The target was the Smr domain of endonuclease MutS2 from Pelotomaculum thermopropionicum: LDLRGLYADEALLEVEKYLDDAYLAGLSRVYLIHGKGTGSLRAAIHRQLSGHRRVKSFRLGEHGEGGLGVTVVELA

The starting binder was an antibody Fv, numbered here sequentially along each chain: VH: QVQLVQSGAEVKKPGSSVKVSCKASGGTFSDVFDSWVRQAPGQGLEYLGEVLPAFGVTNYNKKFKGRVTITADKSTSTAYMELSSLRSEDTAVYYCARLTVDEEGIAFSLQYWGQGTMVTVSS VL: DVVMTQSPLSLPVTLGQPASISCRSSQSYNEEMLIALLNWFQQRPGQSPRRLIYKASTRASGVPDRFSGSGSGTDFTLKISRVEAEDVGVYYCMQNPVNSPTFGQGTKLEIK

The site ran along the target helix bearing Ser40, Ala44 and Arg47, through a loop at Ser50 and Gly51, and onto the strand containing Lys56 and Phe58. Target Arg47 formed a salt bridge with heavy-chain Glu50 and lay against heavy-chain Phe33, Leu99 and Phe108. CDR-H2 covered the start of the helix, while CDR-L1 met the loop and strand. All structures and binding outcomes described here were computed, and none was measured.

The first candidate changed light-chain Met33 to Asp, and the modelled interaction became far weaker. Methionine had rested against target Ser50, Ser57 and Phe58, whereas the variant could not be placed reliably. A short, charged side chain probably could not pay for shedding its water beside an aromatic ring. The starting design remained the running best.

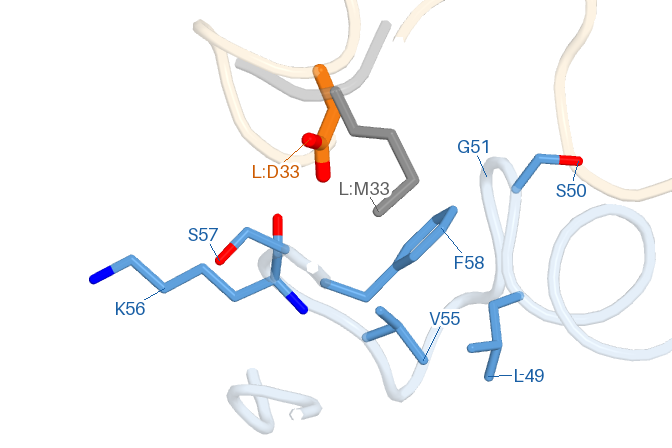
Light-chain Met33 to Asp is overlaid on the earlier pose near target Ser50, Ser57 and Phe58, with the old side chain gray, the new one orange and target residues blue. Each close-up shows one of several predicted models, with close polar atoms joined by dashes; the text goes by what most predictions agree on, which may be fewer bonds.

Changing heavy-chain Phe55 to Leu in CDR-H2 was predicted to improve binding. Leucine kept the ring's contacts with target Ala8 and Ser40 but gave up Leu41. Elsewhere, heavy-chain Ser30 gained a hydrogen bond to the backbone of target Thr38, and light-chain Met33 reached target Gly51. The smaller hydrophobic group may have let the antibody settle more comfortably. This candidate became the running best.

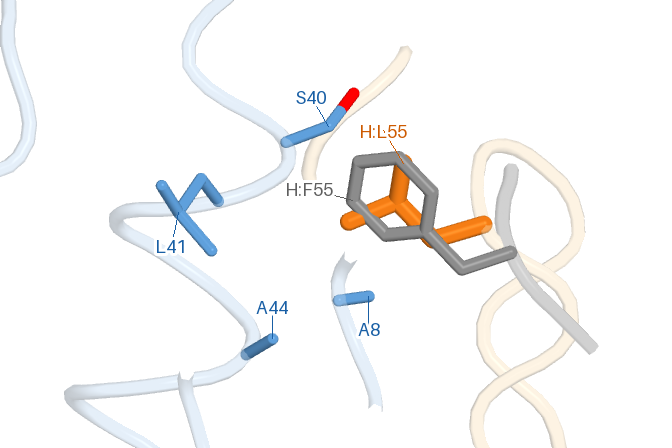
Heavy-chain Phe55 to Leu is shown beside target Ala8, Ser40, Leu41 and Ala44.

With heavy-chain Val101 to Pro and light-chain Asn30 to Ser, the modelled interaction grew stronger. Asparagine had simply leaned on target Lys56, while serine also hydrogen-bonded to its backbone. Neither valine nor proline made steady target contact, although proline could have stiffened CDR-H3. Heavy-chain Phe108 gained contact with target Ala43, and the backbone of heavy-chain Ser30 lost a hydrogen bond to target Ser40. The credit could not be divided, and both replacements were carried forward.

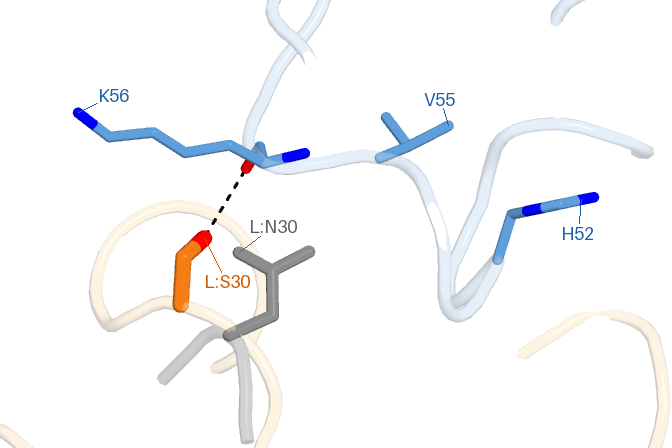
Light-chain Asn30 to Ser is shown with target His52, Val55 and Lys56.

Light-chain Pro97 to Val, in CDR-L3, was predicted to impair binding and was dropped. Proline had only grazed target Arg47, Ser50 and Gly51. Valine packed against Gly51, and light-chain Asn96 gained a hydrogen bond to target Arg47. These gains did not explain the result, which may have reflected the loss of proline's restraint on the loop.

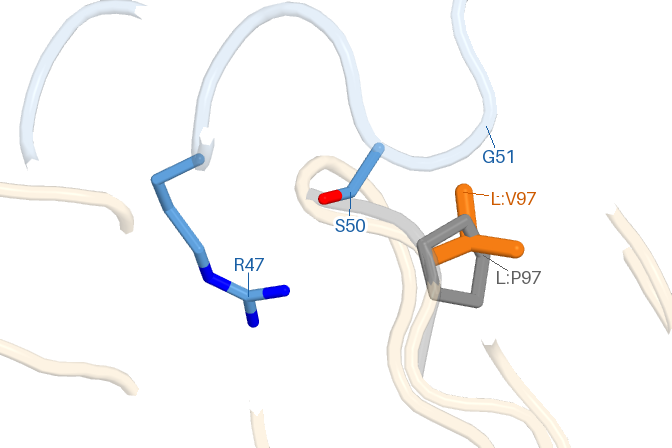
Light-chain Pro97 to Val appears beside target Arg47, Ser50 and Gly51.

Light-chain Val98 to Ala left predicted binding about the same and was not kept. Alanine lost contact with target Gln48 but preserved the packing on Arg47 and the backbone-to-backbone hydrogen bond with Ser50. Light-chain Tyr29 also lost its bond to the backbone of target Gly51. Position 98 seemed to depend little on side-chain bulk.

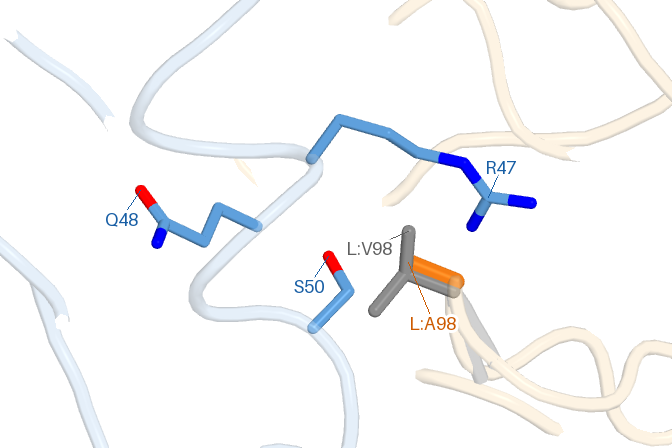
Light-chain Val98 to Ala is shown with target Arg47, Gln48 and Ser50.

A candidate pairing light-chain Ser100 to Asn with light-chain Pro101 to Ser made no clear difference to the modelled interaction. Position 100 had no steady target contact in either form. The new serine hydrogen-bonded to target Arg47, which proline had merely brushed, but such a bond may only replace one to water. The running best stood.

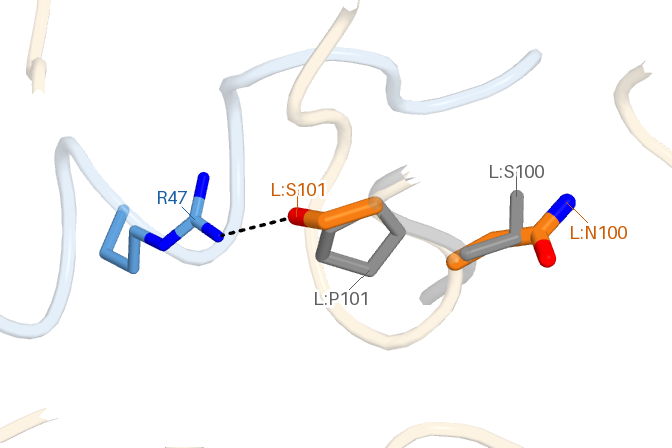
Light-chain Ser100 to Asn and Pro101 to Ser are shown with target Arg47.

Heavy-chain Leu52 to Phe together with heavy-chain Leu55 to Ile weakened the modelled interaction. Phenylalanine extended the contact at position 52 from target Ala44 to Ser40 and Ala43, while isoleucine kept Ala8 but lost Ser40. The backbone of heavy-chain Ser30 regained its bond to target Ser40. A rigid ring or a branch close to the backbone may have fitted poorly against the helix, and neither replacement was kept.

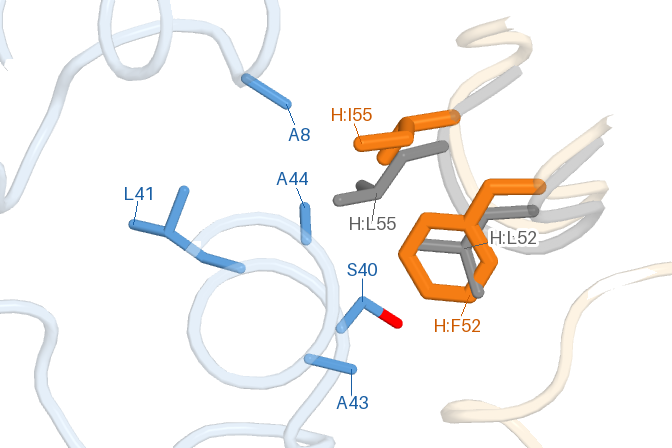
Heavy-chain Leu52 to Phe and Leu55 to Ile appear with target Ala8, Ser40, Ala43 and Ala44.

Combining heavy-chain Asp31 to Trp with light-chain Asn96 to Tyr was predicted to impair binding severely. Aspartate had skimmed target Gly39 and Ala43, and the asparagine backbone had hydrogen-bonded to target Arg47. No dependable pose emerged, and the pair was discarded. Either aromatic group might have been too bulky for its place.

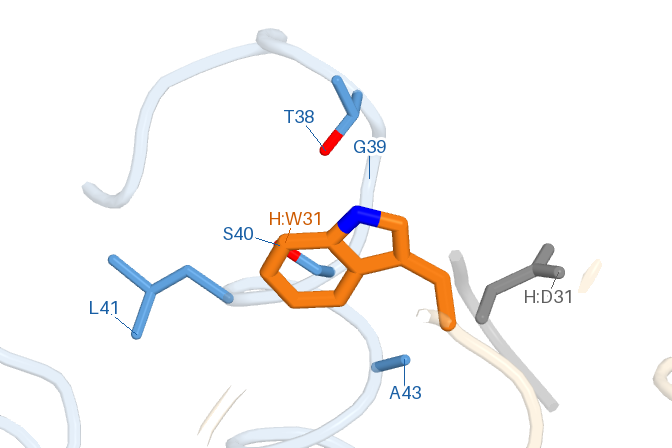
Heavy-chain Asp31 to Trp is overlaid on the earlier pose near target Thr38, Gly39 and Ala43.

The modelled interaction became much weaker on changing heavy-chain Leu99 to Arg. This CDR-H3 leucine had packed against target Arg47, and the variant found no convincing placement. A second positive charge beside that arginine probably repelled it, so leucine's neutral surface suited the spot better. Leucine stayed.

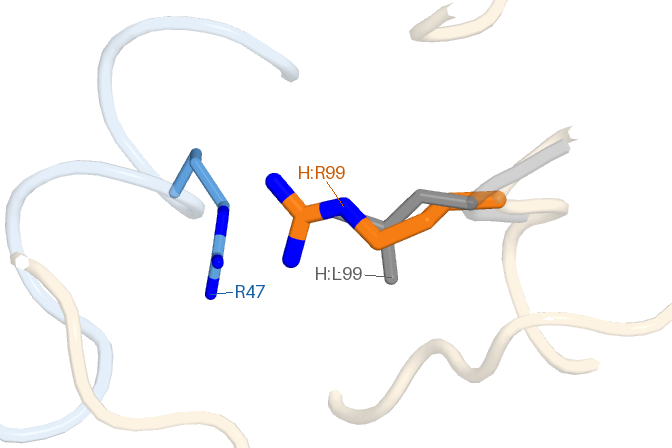
Heavy-chain Leu99 to Arg is overlaid on the earlier pose beside target Arg47.

Heavy-chain Asp31 to Asn had little predicted effect and was not adopted. Both residues made only glancing contact with target Gly39 and Ala43, suggesting that the negative charge contributed little at this edge of CDR-H1.

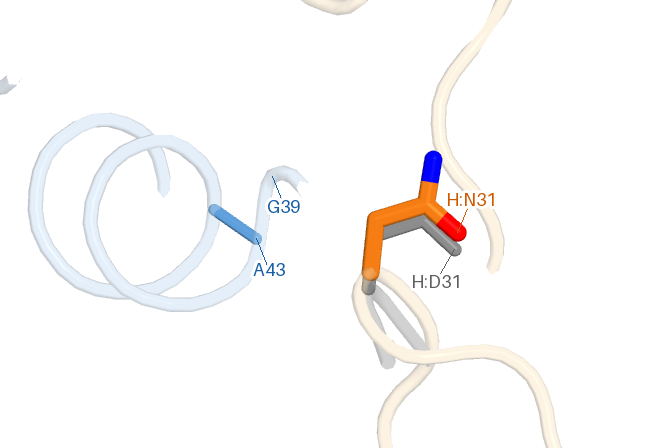
Heavy-chain Asp31 to Asn is shown with target Gly39 and Ala43.

Predicted binding held level with light-chain Pro97 to Glu and light-chain Val98 to Tyr, leaving the running best in place. Glutamate touched the target as lightly as proline had. Tyrosine retained valine's packing on target Arg47 and Gln48 and its backbone bond with Ser50. Light-chain Asn96 gained a hydrogen bond to target Arg47, while light-chain Tyr29 lost one to target Gly51. Proline was thus dispensable in this pairing, so valine's earlier cost at position 97 may have owed more to its branched shape.

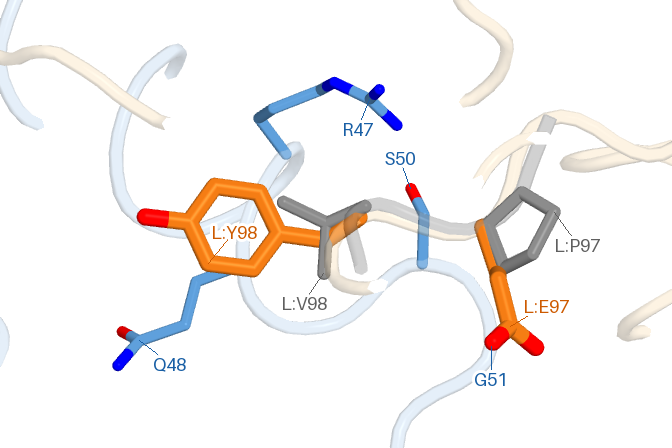
Light-chain Pro97 to Glu and Val98 to Tyr appear with target Arg47, Gln48, Ser50 and Gly51.

Heavy-chain Leu55 to Ile with heavy-chain Leu99 to Phe gave a weaker modelled interaction and was set aside. Both positions kept their target partners, Ala8 and Ser40 for the first and Arg47 for the second. Although heavy-chain Ser30 regained its backbone bond to target Ser40, heavy-chain Phe108 lost its packing on target His46 and Arg47. The new ring may have displaced Phe108, but isoleucine, present in another weakened pair, could also have been responsible.

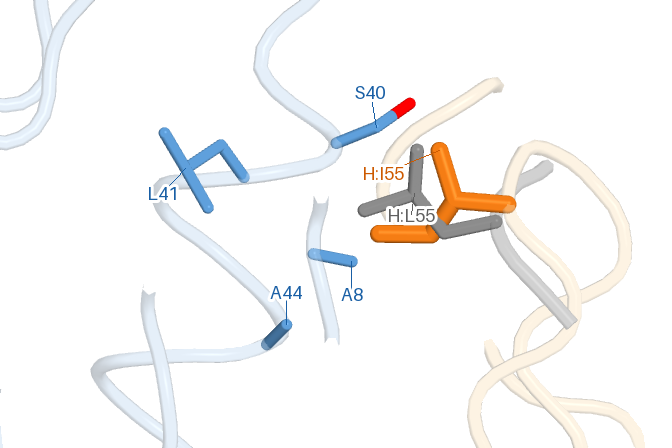
Heavy-chain Leu55 to Ile is shown beside target Ala8, Ser40, Leu41 and Ala44.

Light-chain Ser30 to Glu was roughly neutral for predicted binding, and serine was retained. Glutamate still lay against target Lys56 but lacked the hydrogen bond to its backbone. That cast doubt on the bond as the sole source of the earlier gain.

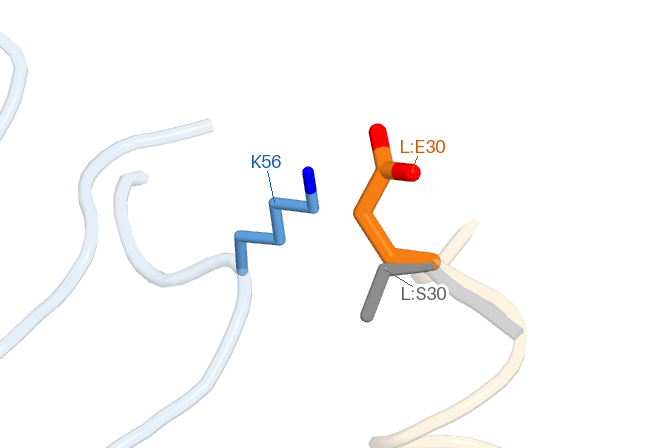
Light-chain Ser30 to Glu is shown with target Lys56.

The candidate carrying heavy-chain Glu50 to Gln and heavy-chain Asn59 to Arg was predicted to bind far more weakly and was rejected. Glutamate had formed the salt bridge to target Arg47, which asparagine had scarcely reached, and the variant had no reliable pose. Removing the countercharge while adding a positive one probably made the surroundings hostile to Arg47, though the two effects were not separated.

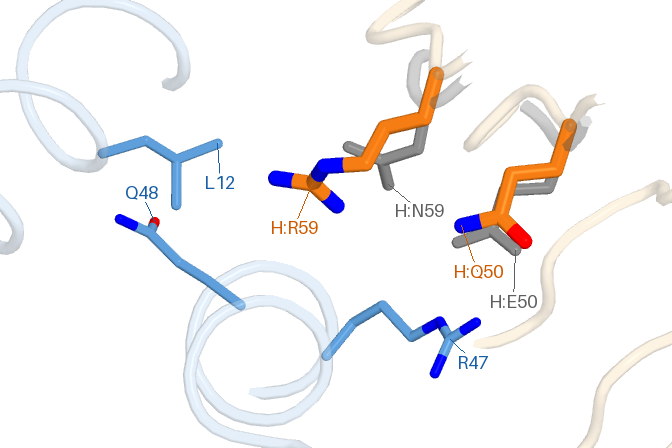
Heavy-chain Glu50 to Gln and Asn59 to Arg are overlaid on the earlier pose near target Leu12, Arg47 and Gln48.

After heavy-chain Leu52 to Met, the modelled interaction was essentially unchanged. Like phenylalanine before it, methionine reached target Ser40 and Ala43 as well as Ala44. Heavy-chain Ser30 recovered its backbone bond to target Ser40, and light-chain Pro97 settled against target Gly51. The wider contact brought no evident benefit, and leucine remained.

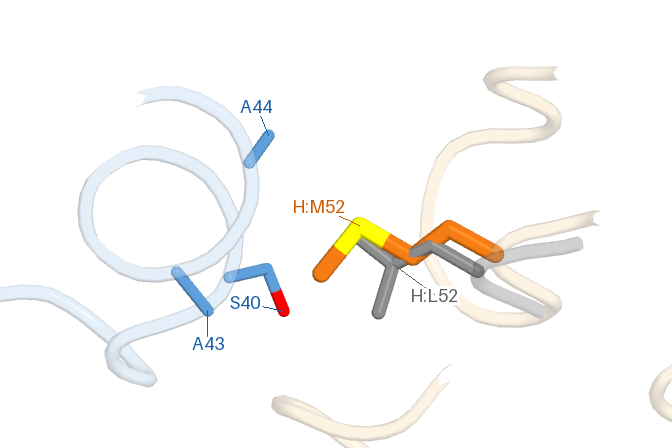
Heavy-chain Leu52 to Met appears beside target Ser40, Ala43 and Ala44.

Light-chain Leu37 to Lys, in CDR-L1, was predicted to impair binding and was not carried forward. Both side chains packed against target Ser50, so the contacts offered no explanation. Partial burial of lysine's charge was one possible cost.

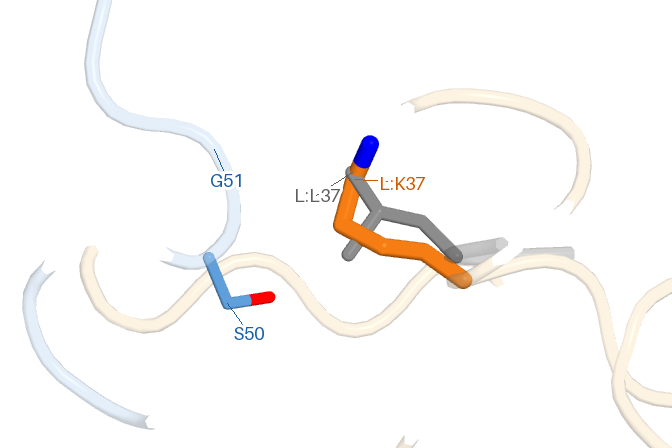
Light-chain Leu37 to Lys is shown with target Ser50 and Gly51.

The best design of the series carried heavy-chain Phe55 to Leu, heavy-chain Val101 to Pro and light-chain Asn30 to Ser. Its interface was modelled with confidence, and its predicted binding was far stronger than that of the start.

Its sequence was: VH: QVQLVQSGAEVKKPGSSVKVSCKASGGTFSDVFDSWVRQAPGQGLEYLGEVLPALGVTNYNKKFKGRVTITADKSTSTAYMELSSLRSEDTAVYYCARLTPDEEGIAFSLQYWGQGTMVTVSS VL: DVVMTQSPLSLPVTLGQPASISCRSSQSYSEEMLIALLNWFQQRPGQSPRRLIYKASTRASGVPDRFSGSGSGTDFTLKISRVEAEDVGVYYCMQNPVNSPTFGQGTKLEIK

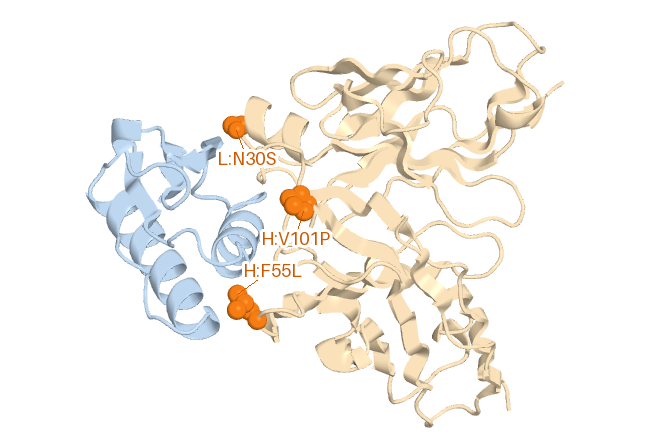
The whole final complex is shown with the target pale blue, the binder pale orange and the side chains that differ from the start as orange spheres.

For this target, the predictions favored surrounding its Arg47 with an acidic partner at heavy-chain Glu50 and nonpolar surfaces at heavy-chain Phe33, Leu99 and Phe108. On one flank they preferred leucine to phenylalanine at heavy-chain position 55, with leucine or methionine at 52. On the other they favored uncharged, hydrophobic side chains at light-chain Met33 and Leu37. Heavy-chain Pro101 and light-chain Ser30 were favored as a pair, while light-chain position 98 kept its backbone bond to target Ser50 with small or large side chains. The predictions argued against added positive charge near target Arg47, charge in place of the CDR-L1 hydrophobic contacts, and valine at light-chain position 97. Less certainly, since they were tried only in pairs, isoleucine at heavy-chain position 55 and new aromatic rings at heavy-chain positions 31, 52 and 99 or light-chain position 96 were also disfavored.